The target is a DUF6673 domain-containing protein from Oscillospiraceae, possibly a single domain of it: MRINGVELPLDLYDLETAGRVQKALCNLSQELGALERKDVDWCESLREQMGAICRFFDTAFGKGTARRLFGRRQNLRSGYDAVNEFFRAFYEIRSRPDML

The starting binder is an antibody Fv with a heavy and a light variable domain: VH: QVQLLESGGKLVKPGGSLRLSCAASGFTFQLFAMIWIRQAPGKGLEWISYIDNINGNTIYADSLMGRFTISRDNAKNSLYLQMNSLRTEDTAVYYCARASKVKGGGGSTSESLYHWGQGTLVTVSS VL: DIVMTQSPLSLPVTPGEPASISCRSSQSLVDSNGDNKLEWYLQKPGQSPQLLIYLASNRASGVPDRFSGSGSGTDFTLKISRVEAEDAGVYYCMQNLEKPWTFGGGTKVEIK

Here is the predicted structure of the unmutated complex.
């Protein structure tokens, strides 16, 4: 798949790739859920959310992926847009007849 | 601010069908497993069904085998429960709930129900 | 299915006094990591259930420290050190070791 002009191979038939993606999804879900329960100021909340998204992409696709996707100027809207693009590709692959 | 809002509960005759909806907002819907739980009037809580966010796998309480179908539409941030062949014992308030991942001291990841909707009443009566 | 049994069914309590609720499972709730997959929920009158305790002993966010969970294996207890008026409602234990997840029958706590 391609996000922000970056090619990100998503071979969910590969067991190692599937394992990394599953771990990354679990971590992102837990981090964002935990953040909902924290009492932090608004700006810190934005930074923590963007950090969780960056860690998601680095875990799923390898170290340095978030830097390639978002560069130095991190924008939370861009972060969530990238996550939504990931989910579109992920569910398309998961919906194929030869996936269980 | 996580919000879950059930709708579609109404009076239905035995043998009828009904589709419940749960509208989700304030969170990334695709990251969480979703659950239906019901409570008959004056009775306890009963887990009904579960749909995961990874594989779309569904699991049902044995008592509902074949009559109810859970589904989700990630584009609409919505959870559904299709109920067929309704019986009077299906009369209940139906809650949707979001599973939140938590960690234990032994390293387990567990799913806990931090967020519930307010429920929608289904009445099955002649 | 794992059967969850609560006692007592009804528990009248004077404000300021302790309360204790028992939950017993038909099989061990210990998972492969040694964690106990048991949760406690409170349903106040006219409200949806709310999470109190997860993994047997961890208080959920925002739950007062007068609530504590303990136990392991098949025998679990929820304690309220000093009951307050807002603690009235029905308390449920739930196992989430295996699906179908199952609830106890509930314990109605009444404040006198």
């Amino acid at each position: 798949m391609r996000i922000n002009g970056v090619e990100l191979p998503l071979d969910l038939y590969d067991l190692e790739t599937a394992g990394r993606v599953q771990k990354a999804l679990c971590n992102l879900s837990q981090e964002l859920g935990a953040l909902e329960r924290k009492d932090v100021d608004w700006c810190e909340s934005l930074r923590e959310q963007m950090g969780a998204i960056c860690r998601f992409f680095d875990t799923a696709f390898g170290k340095g992926t978030a830097r390639r996707l978002f560069g130095r100027r991190q924008n939370l809207r861009s972060g969530y847009d990238a996550v939504n693009e990931f989910f579109r590709a992920f569910y398309e692959i998961r919906s194929r007849p030869d996936m269980l | 601010q996580v919000q879950l809002l059930e709708s579609g509960g109404k009076l239905v005759k035995p043998g009828g069908s009904l589709r419940l909806s749960c509208a989700a907002s304030g969170f990334t819907f695709q990251l969480f497993a979703m659950i239906w739980i019901r409570q008959a009037p004056g009775k306890g809580l009963e887990w009904i069904s579960y749909i995961d966010n990874i594989n779309g796998n569904t699991i049902y309480a044995d008592s509902l085998m074949g009559r109810f179908t859970i589904s989700r539409d990630n584009a609409k941030n919505s959870l559904y429960l299709q109920m067929n062949s309704l019986r009077t014992e299906d009369t209940a308030v139906y809650y949707c709930a979001r599973a939140s991942k938590v960690k234990g001291g032994g390293g387990s990841t567990s799913e806990s129900l931090y967020h519930w909707g307010q429920g929608t009443l289904v009445t099955v009566s002649s | 299915d794992i059967v969850m049994t609560q006692s007592p069914l009804s528990l009248p309590v004077t404000p300021g006094e302790p309360a204790s609720i028992s939950c017993r499972s038909s099989q061990s709730l210990v998972d492969s990591n040694g964690d106990n997959k048991l949760e406690w929920y409170l349903q106040k009158p006219g409200q949806s259930p709310q999470l109190l305790i997860y993994l047997a002993s961890n208080r959920a966010s925002g739950v007062p420290d007068r609530f504590s969970g303990s136990g392991s294996g098949t025998d679990f207890t929820l304690k309220i050190s000093r009951v307050e008026a807002e603690d009235a409602g029905v308390y449920y234990c739930m196992q989430n070791l295996e699906k179908p997840w199952t609830f106890g029958g509930g314990t109605k706590v009444e404040i006198k």

Residues are numbered sequentially along each chain, rather than by an antibody numbering scheme. All structures and outcomes here are computational predictions, with no experimental measurement behind them.

The site spans two helical stretches of the target, Leu25 to Arg37 and Tyr80 to Arg94. In the starting model, heavy Gln30 and Leu31 of CDR-H1 lie against target Phe87, with Leu31 also reaching target Leu28 and Ser29. CDR-H2 touches target Leu25, Tyr91 and Arg94. CDR-H3 runs along the first stretch, where heavy Arg98 forms a salt bridge with target Glu36 but also sits near the like charge of target Arg37. Light Ser61 meets that arginine too. Each candidate is built on the running best, initially the starting design, and compared with it.

The first candidate changes heavy Lys103 to Ala in CDR-H3, and the modelled interaction gets weaker. The lysine packs against target Gln30, whereas the alanine cannot be placed with confidence. Lysine's charged tip sits on a long hydrocarbon stem that can lie along another side chain, and a methyl group probably lacks the reach to replace it.

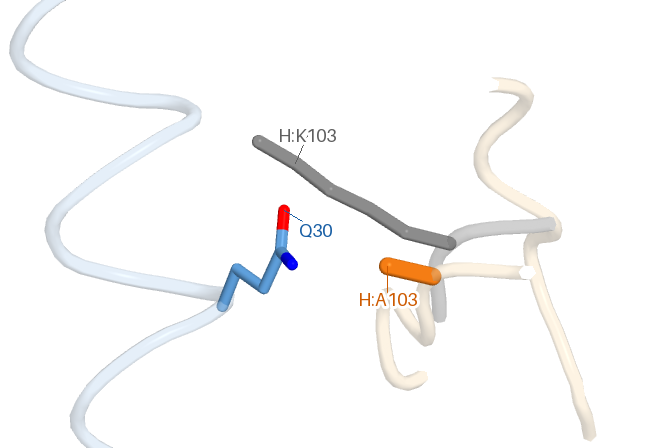
Heavy Lys103 to Ala is shown beside target Gln30, with the old side chain in gray, the new one in orange and the target's residues in blue. Here and below, any dashes link polar atoms that lie close in one sampled model; the text counts only contacts that most of the models share.

Heavy Tyr114 to Gln, further along CDR-H3, is expected to hurt a great deal. The tyrosine rests on target Arg37, and the model finds no reliable position for the glutamine. A broad aromatic ring suits both the hydrocarbon stem and the flat, charged end of an arginine, which may be why a flexible amide stands in poorly.

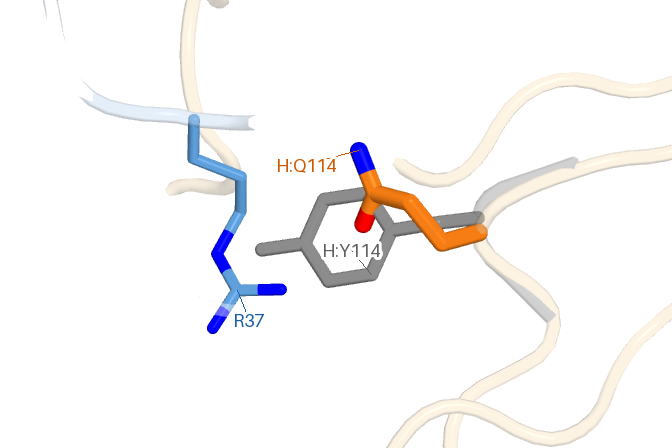
Heavy Tyr114 to Gln is drawn with target Arg37.

Two CDR-H1 mutations come together next, heavy Thr28 to Val and heavy Gln30 to Tyr, and the candidate is inferior by the score. The threonine only grazes target Tyr80 and Phe87, while the valine packs on Tyr80. The glutamine lies against target Phe87 and Tyr91 and hydrogen bonds to Tyr91 through its backbone. Its replacement keeps Phe87, packs on target Val83, and hydrogen bonds to the Val83 backbone and to target Asn84, but gives up Tyr91. Heavy Lys101 also loses touch with target Ser29. The new contacts apparently fail to repay the lost ones, though neither mutation can be blamed alone.

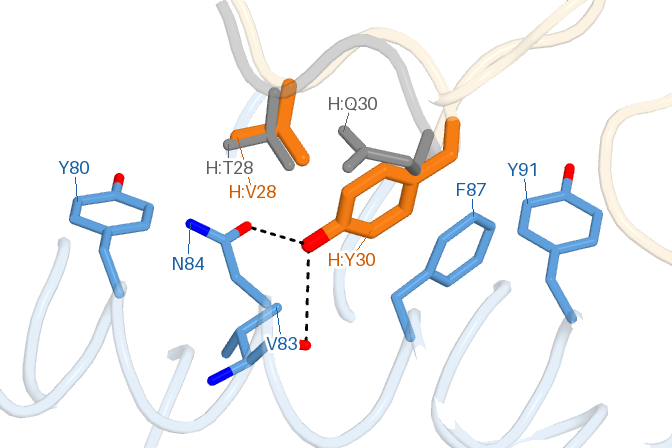
Heavy Thr28 to Val and heavy Gln30 to Tyr appear with target Tyr80, Val83, Asn84, Phe87 and Tyr91.

With heavy Phe32 to Pro, also in CDR-H1, the modelled interaction gets much weaker. The phenylalanine only brushes target Ser29 and Gly33, and the proline's placement is uncertain. Such light contact does not explain so large a loss. One possibility is that the ring supports the antibody's own loops in the shape that meets the target.

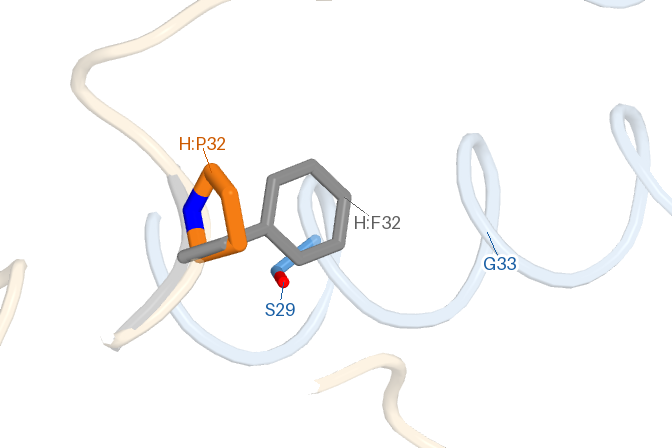
Heavy Phe32 to Pro is shown near target Ser29 and Gly33.

Changing the same heavy Phe32 to Ser gives a candidate that is far inferior by the score. Again the faint contacts with target Ser29 and Gly33 give way to an unsettled prediction. Serine does not constrain the backbone as proline does, so the likelier common cause is removal of the bulky ring. A residue can matter even when it hardly touches the target.

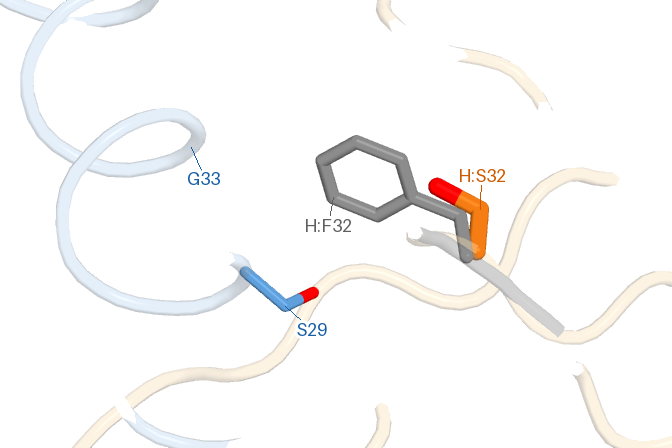
Heavy Phe32 to Ser is drawn with target Ser29 and Gly33.

The next candidate pairs heavy Val102 to Gly with heavy Tyr114 to His, a combination expected to hurt badly. The valine skims target Arg37 and the tyrosine packs on it, but neither replacement is positioned reliably. Glycine could loosen CDR-H3, and histidine offers the arginine a smaller, more polar ring. Their separate effects cannot be told apart here.

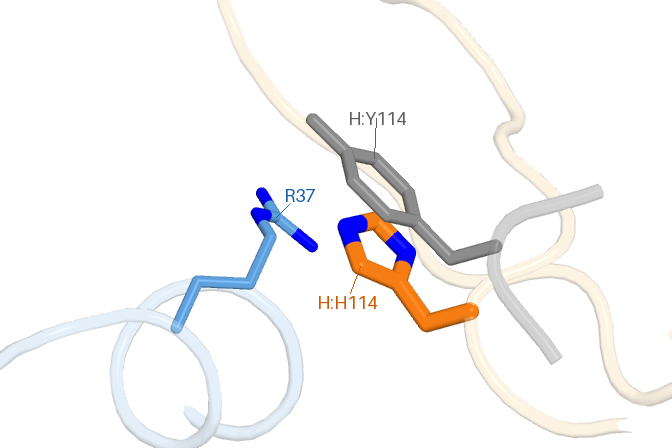
Heavy Tyr114 to His is shown next to target Arg37.

Heavy Gln30 to Met weakens the modelled interaction. The glutamine's contacts with target Phe87 and Tyr91 have no dependable counterpart in the methionine model. Methionine is similar in length and might seem a natural partner for aromatic rings, so the result suggests that the glutamine's polar end or exact shape matters.

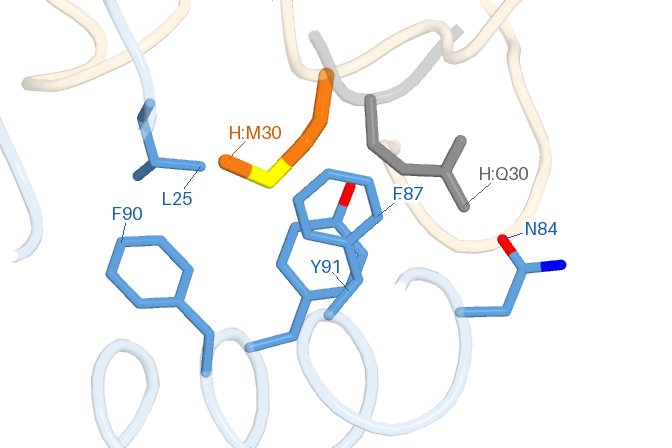
Heavy Gln30 to Met appears among target Leu25, Asn84, Phe87, Phe90 and Tyr91.

Heavy Gln30 to Leu is expected to hurt severely. Where the glutamine rests on target Phe87 and Tyr91, the leucine has no well-defined placement. It is nonpolar like methionine and also branches closer to the backbone, which may make it harder to fit. Aromatic neighbours evidently do not guarantee that a greasier side chain will do better.

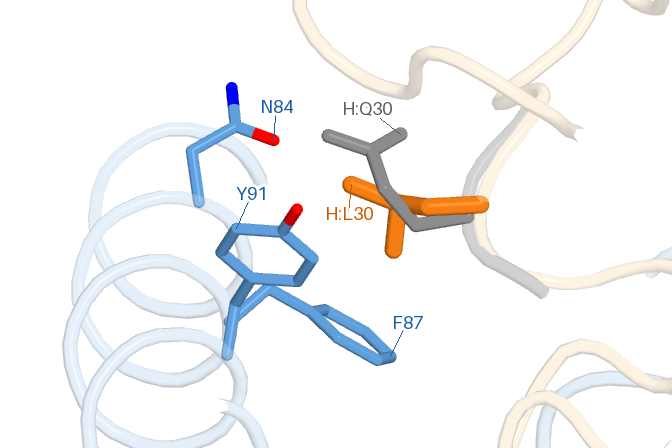
Heavy Gln30 to Leu is drawn with target Asn84, Phe87 and Tyr91.

Back in CDR-H3, heavy Thr109 to Leu makes the modelled interaction stronger. The threonine has no consistent contact with the target, while the leucine packs on target Gln30 and can also reach target Cys26. The longer nonpolar side chain probably covers helix surface that was out of range. The candidate comes out ahead despite losing the hydrogen bond from heavy Asn55 to target Arg94, and it becomes the running best.

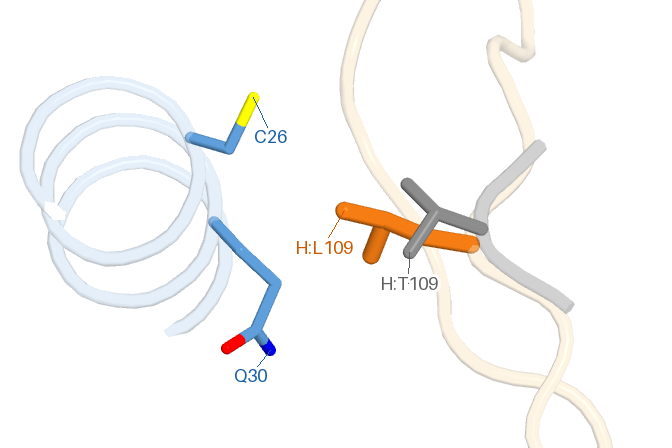
Heavy Thr109 to Leu is shown with target Cys26 and Gln30.

On this background, heavy Lys103 to Asp is far inferior by the score. The lysine's packing on target Gln30 shrinks to a glancing touch, and heavy Lys101 slips off target Ser29. As with alanine, a short side chain seems unable to bridge the distance. The reversed charge may add to the cost, although no specific repulsion is evident.

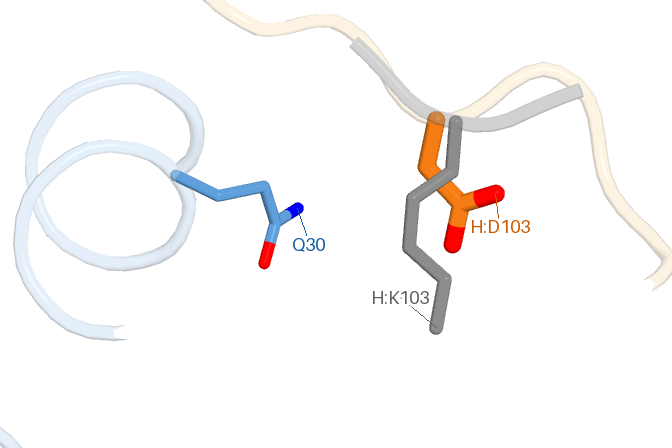
Heavy Lys103 to Asp is drawn beside target Gln30.

When the mutation is heavy Lys101 to Phe, the modelled interaction weakens sharply. This CDR-H3 lysine lies across target Cys26, Ser29 and Gln30, and the phenylalanine cannot be located with any certainty. A slender, flexible chain can follow a partly polar helix surface in a way that a rigid ring perhaps cannot.

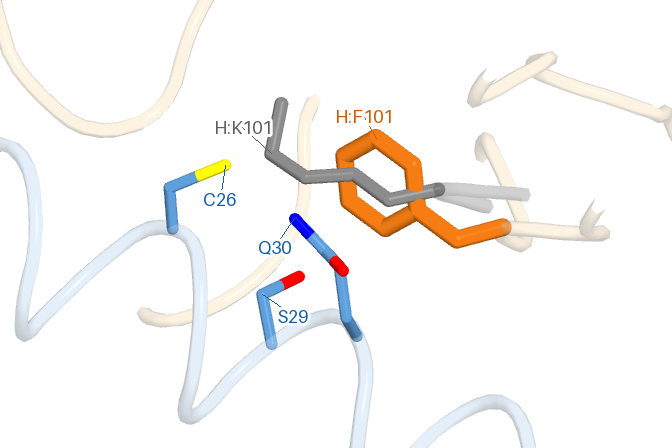
Heavy Lys101 to Phe appears with target Cys26, Ser29 and Gln30.

One position earlier, heavy Ser100 to Asp is expected to help a great deal. The serine scarcely reaches target Arg37, whereas the aspartate forms a salt bridge with it. The new negative charge also lies near target Glu36, but the attraction appears to outweigh that repulsion. With heavy Arg98 already paired to Glu36, the loop now offers an opposite charge to each of these neighbouring target residues. This candidate, carrying heavy Asp100 and Leu109, takes over as the running best.

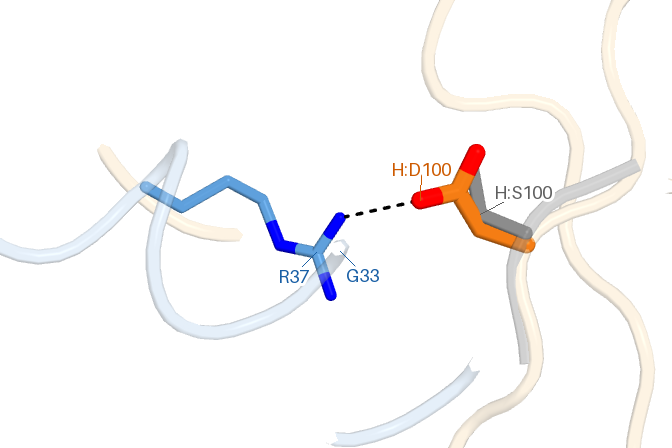
Heavy Ser100 to Asp is shown with target Gly33 and Arg37.

Heavy Thr28 to Phe leaves the modelled interaction about the same. In place of the threonine's slight touch on target Tyr80 and Phe87, the ring packs against both, as well as target Leu32 and Val83. Meanwhile heavy Leu109 loses its contact with target Cys26. The ring suits this hydrophobic patch chemically, but a gain in one loop may be offset in another. The mutation is not carried forward.

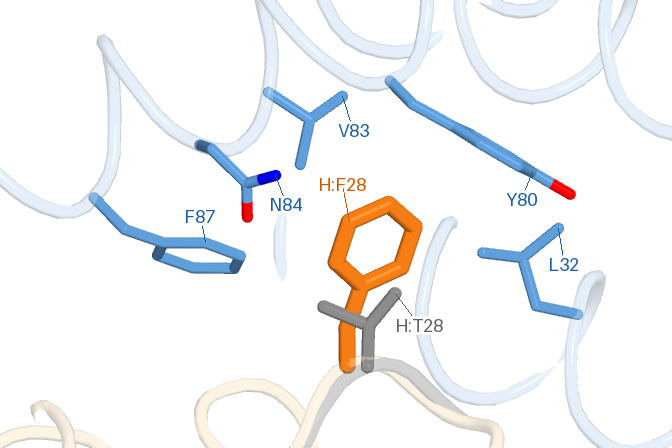
Heavy Thr28 to Phe is drawn among target Leu32, Tyr80, Val83, Asn84 and Phe87.

Another candidate combines heavy Gly104 to Ser with heavy Leu109 to Tyr, and it is superior by the score. Neither glycine nor serine at heavy position 104 makes lasting contact with the target. The tyrosine retains the leucine's packing on target Cys26 and Gln30 and adds a hydrogen bond to target Asn27, while heavy Lys101 gives up target Ser29. That added bond is a plausible source of the gain, but the serine could contribute by restraining the loop, and neither mutation is tried alone. Both enter the running best.

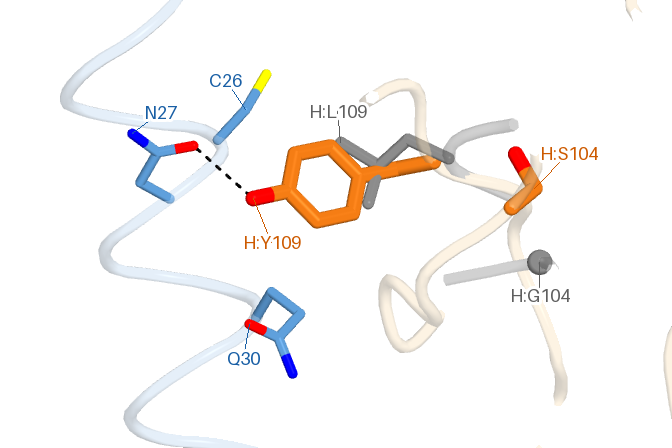
Heavy Gly104 to Ser and heavy Leu109 to Tyr are shown with target Cys26, Asn27 and Gln30.

Heavy Tyr114 to Ile is expected to hurt. Both side chains pack on target Arg37, so the contacts alone do not account for the difference. Isoleucine supplies nonpolar surface but no aromatic face, and together with the earlier glutamine result this suggests that the arginine is best served by the broad ring. The running best keeps its tyrosine.

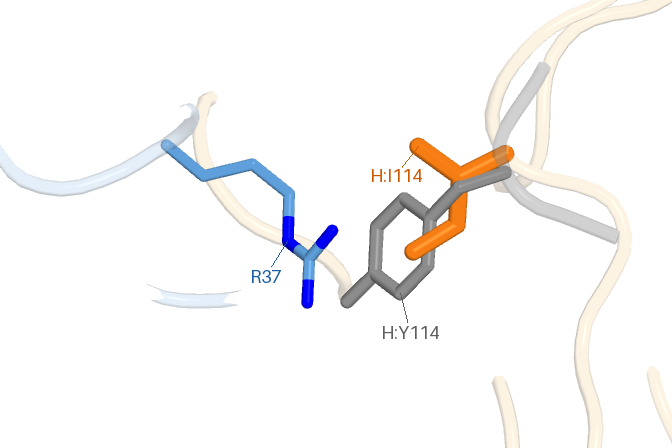
Heavy Tyr114 to Ile is drawn against target Arg37.

The best design overall differs from the start by heavy Ser100 to Asp, Gly104 to Ser and Thr109 to Tyr, all in CDR-H3. It is far superior to the starting design by the score, and its interface is predicted with confidence. Its sequence is: VH: QVQLLESGGKLVKPGGSLRLSCAASGFTFQLFAMIWIRQAPGKGLEWISYIDNINGNTIYADSLMGRFTISRDNAKNSLYLQMNSLRTEDTAVYYCARADKVKSGGGSYSESLYHWGQGTLVTVSS VL: DIVMTQSPLSLPVTPGEPASISCRSSQSLVDSNGDNKLEWYLQKPGQSPQLLIYLASNRASGVPDRFSGSGSGTDFTLKISRVEAEDAGVYYCMQNLEKPWTFGGGTKVEIK

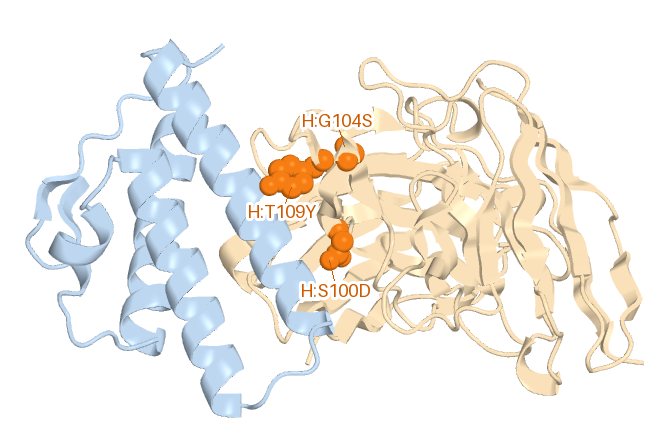
The whole final complex is shown with the target in pale blue, the binder in pale orange and the side chains that differ from the start as orange spheres.

For this target, the predictions favor a binder that meets the Glu36 and Arg37 pair with complementary charges: arginine at heavy 98, aspartate at heavy 100, and a tyrosine ring at heavy 114 to lie against Arg37. Along target Cys26, Asn27 and Gln30 they favor reach, with long, flexible lysines at heavy 101 and 103 and a large side chain at heavy 109. The best design uses a tyrosine there, which both packs and hydrogen bonds, alongside serine at heavy 104.

Against target Phe87 and Tyr91, the predictions favor keeping glutamine at heavy 30, with phenylalanine at heavy 32 as a likely support. Heavy Leu31, Asn53, Ile54 and Asn74 and light Ser61 stay in contact in the final model, but their preferences are untested. The changes to avoid are shortening heavy Lys103, putting a rigid ring at heavy 101, making heavy 30 nonpolar, and removing the ring at heavy 32 or 114. Extra bulk at heavy 28 adds contacts without a predicted gain.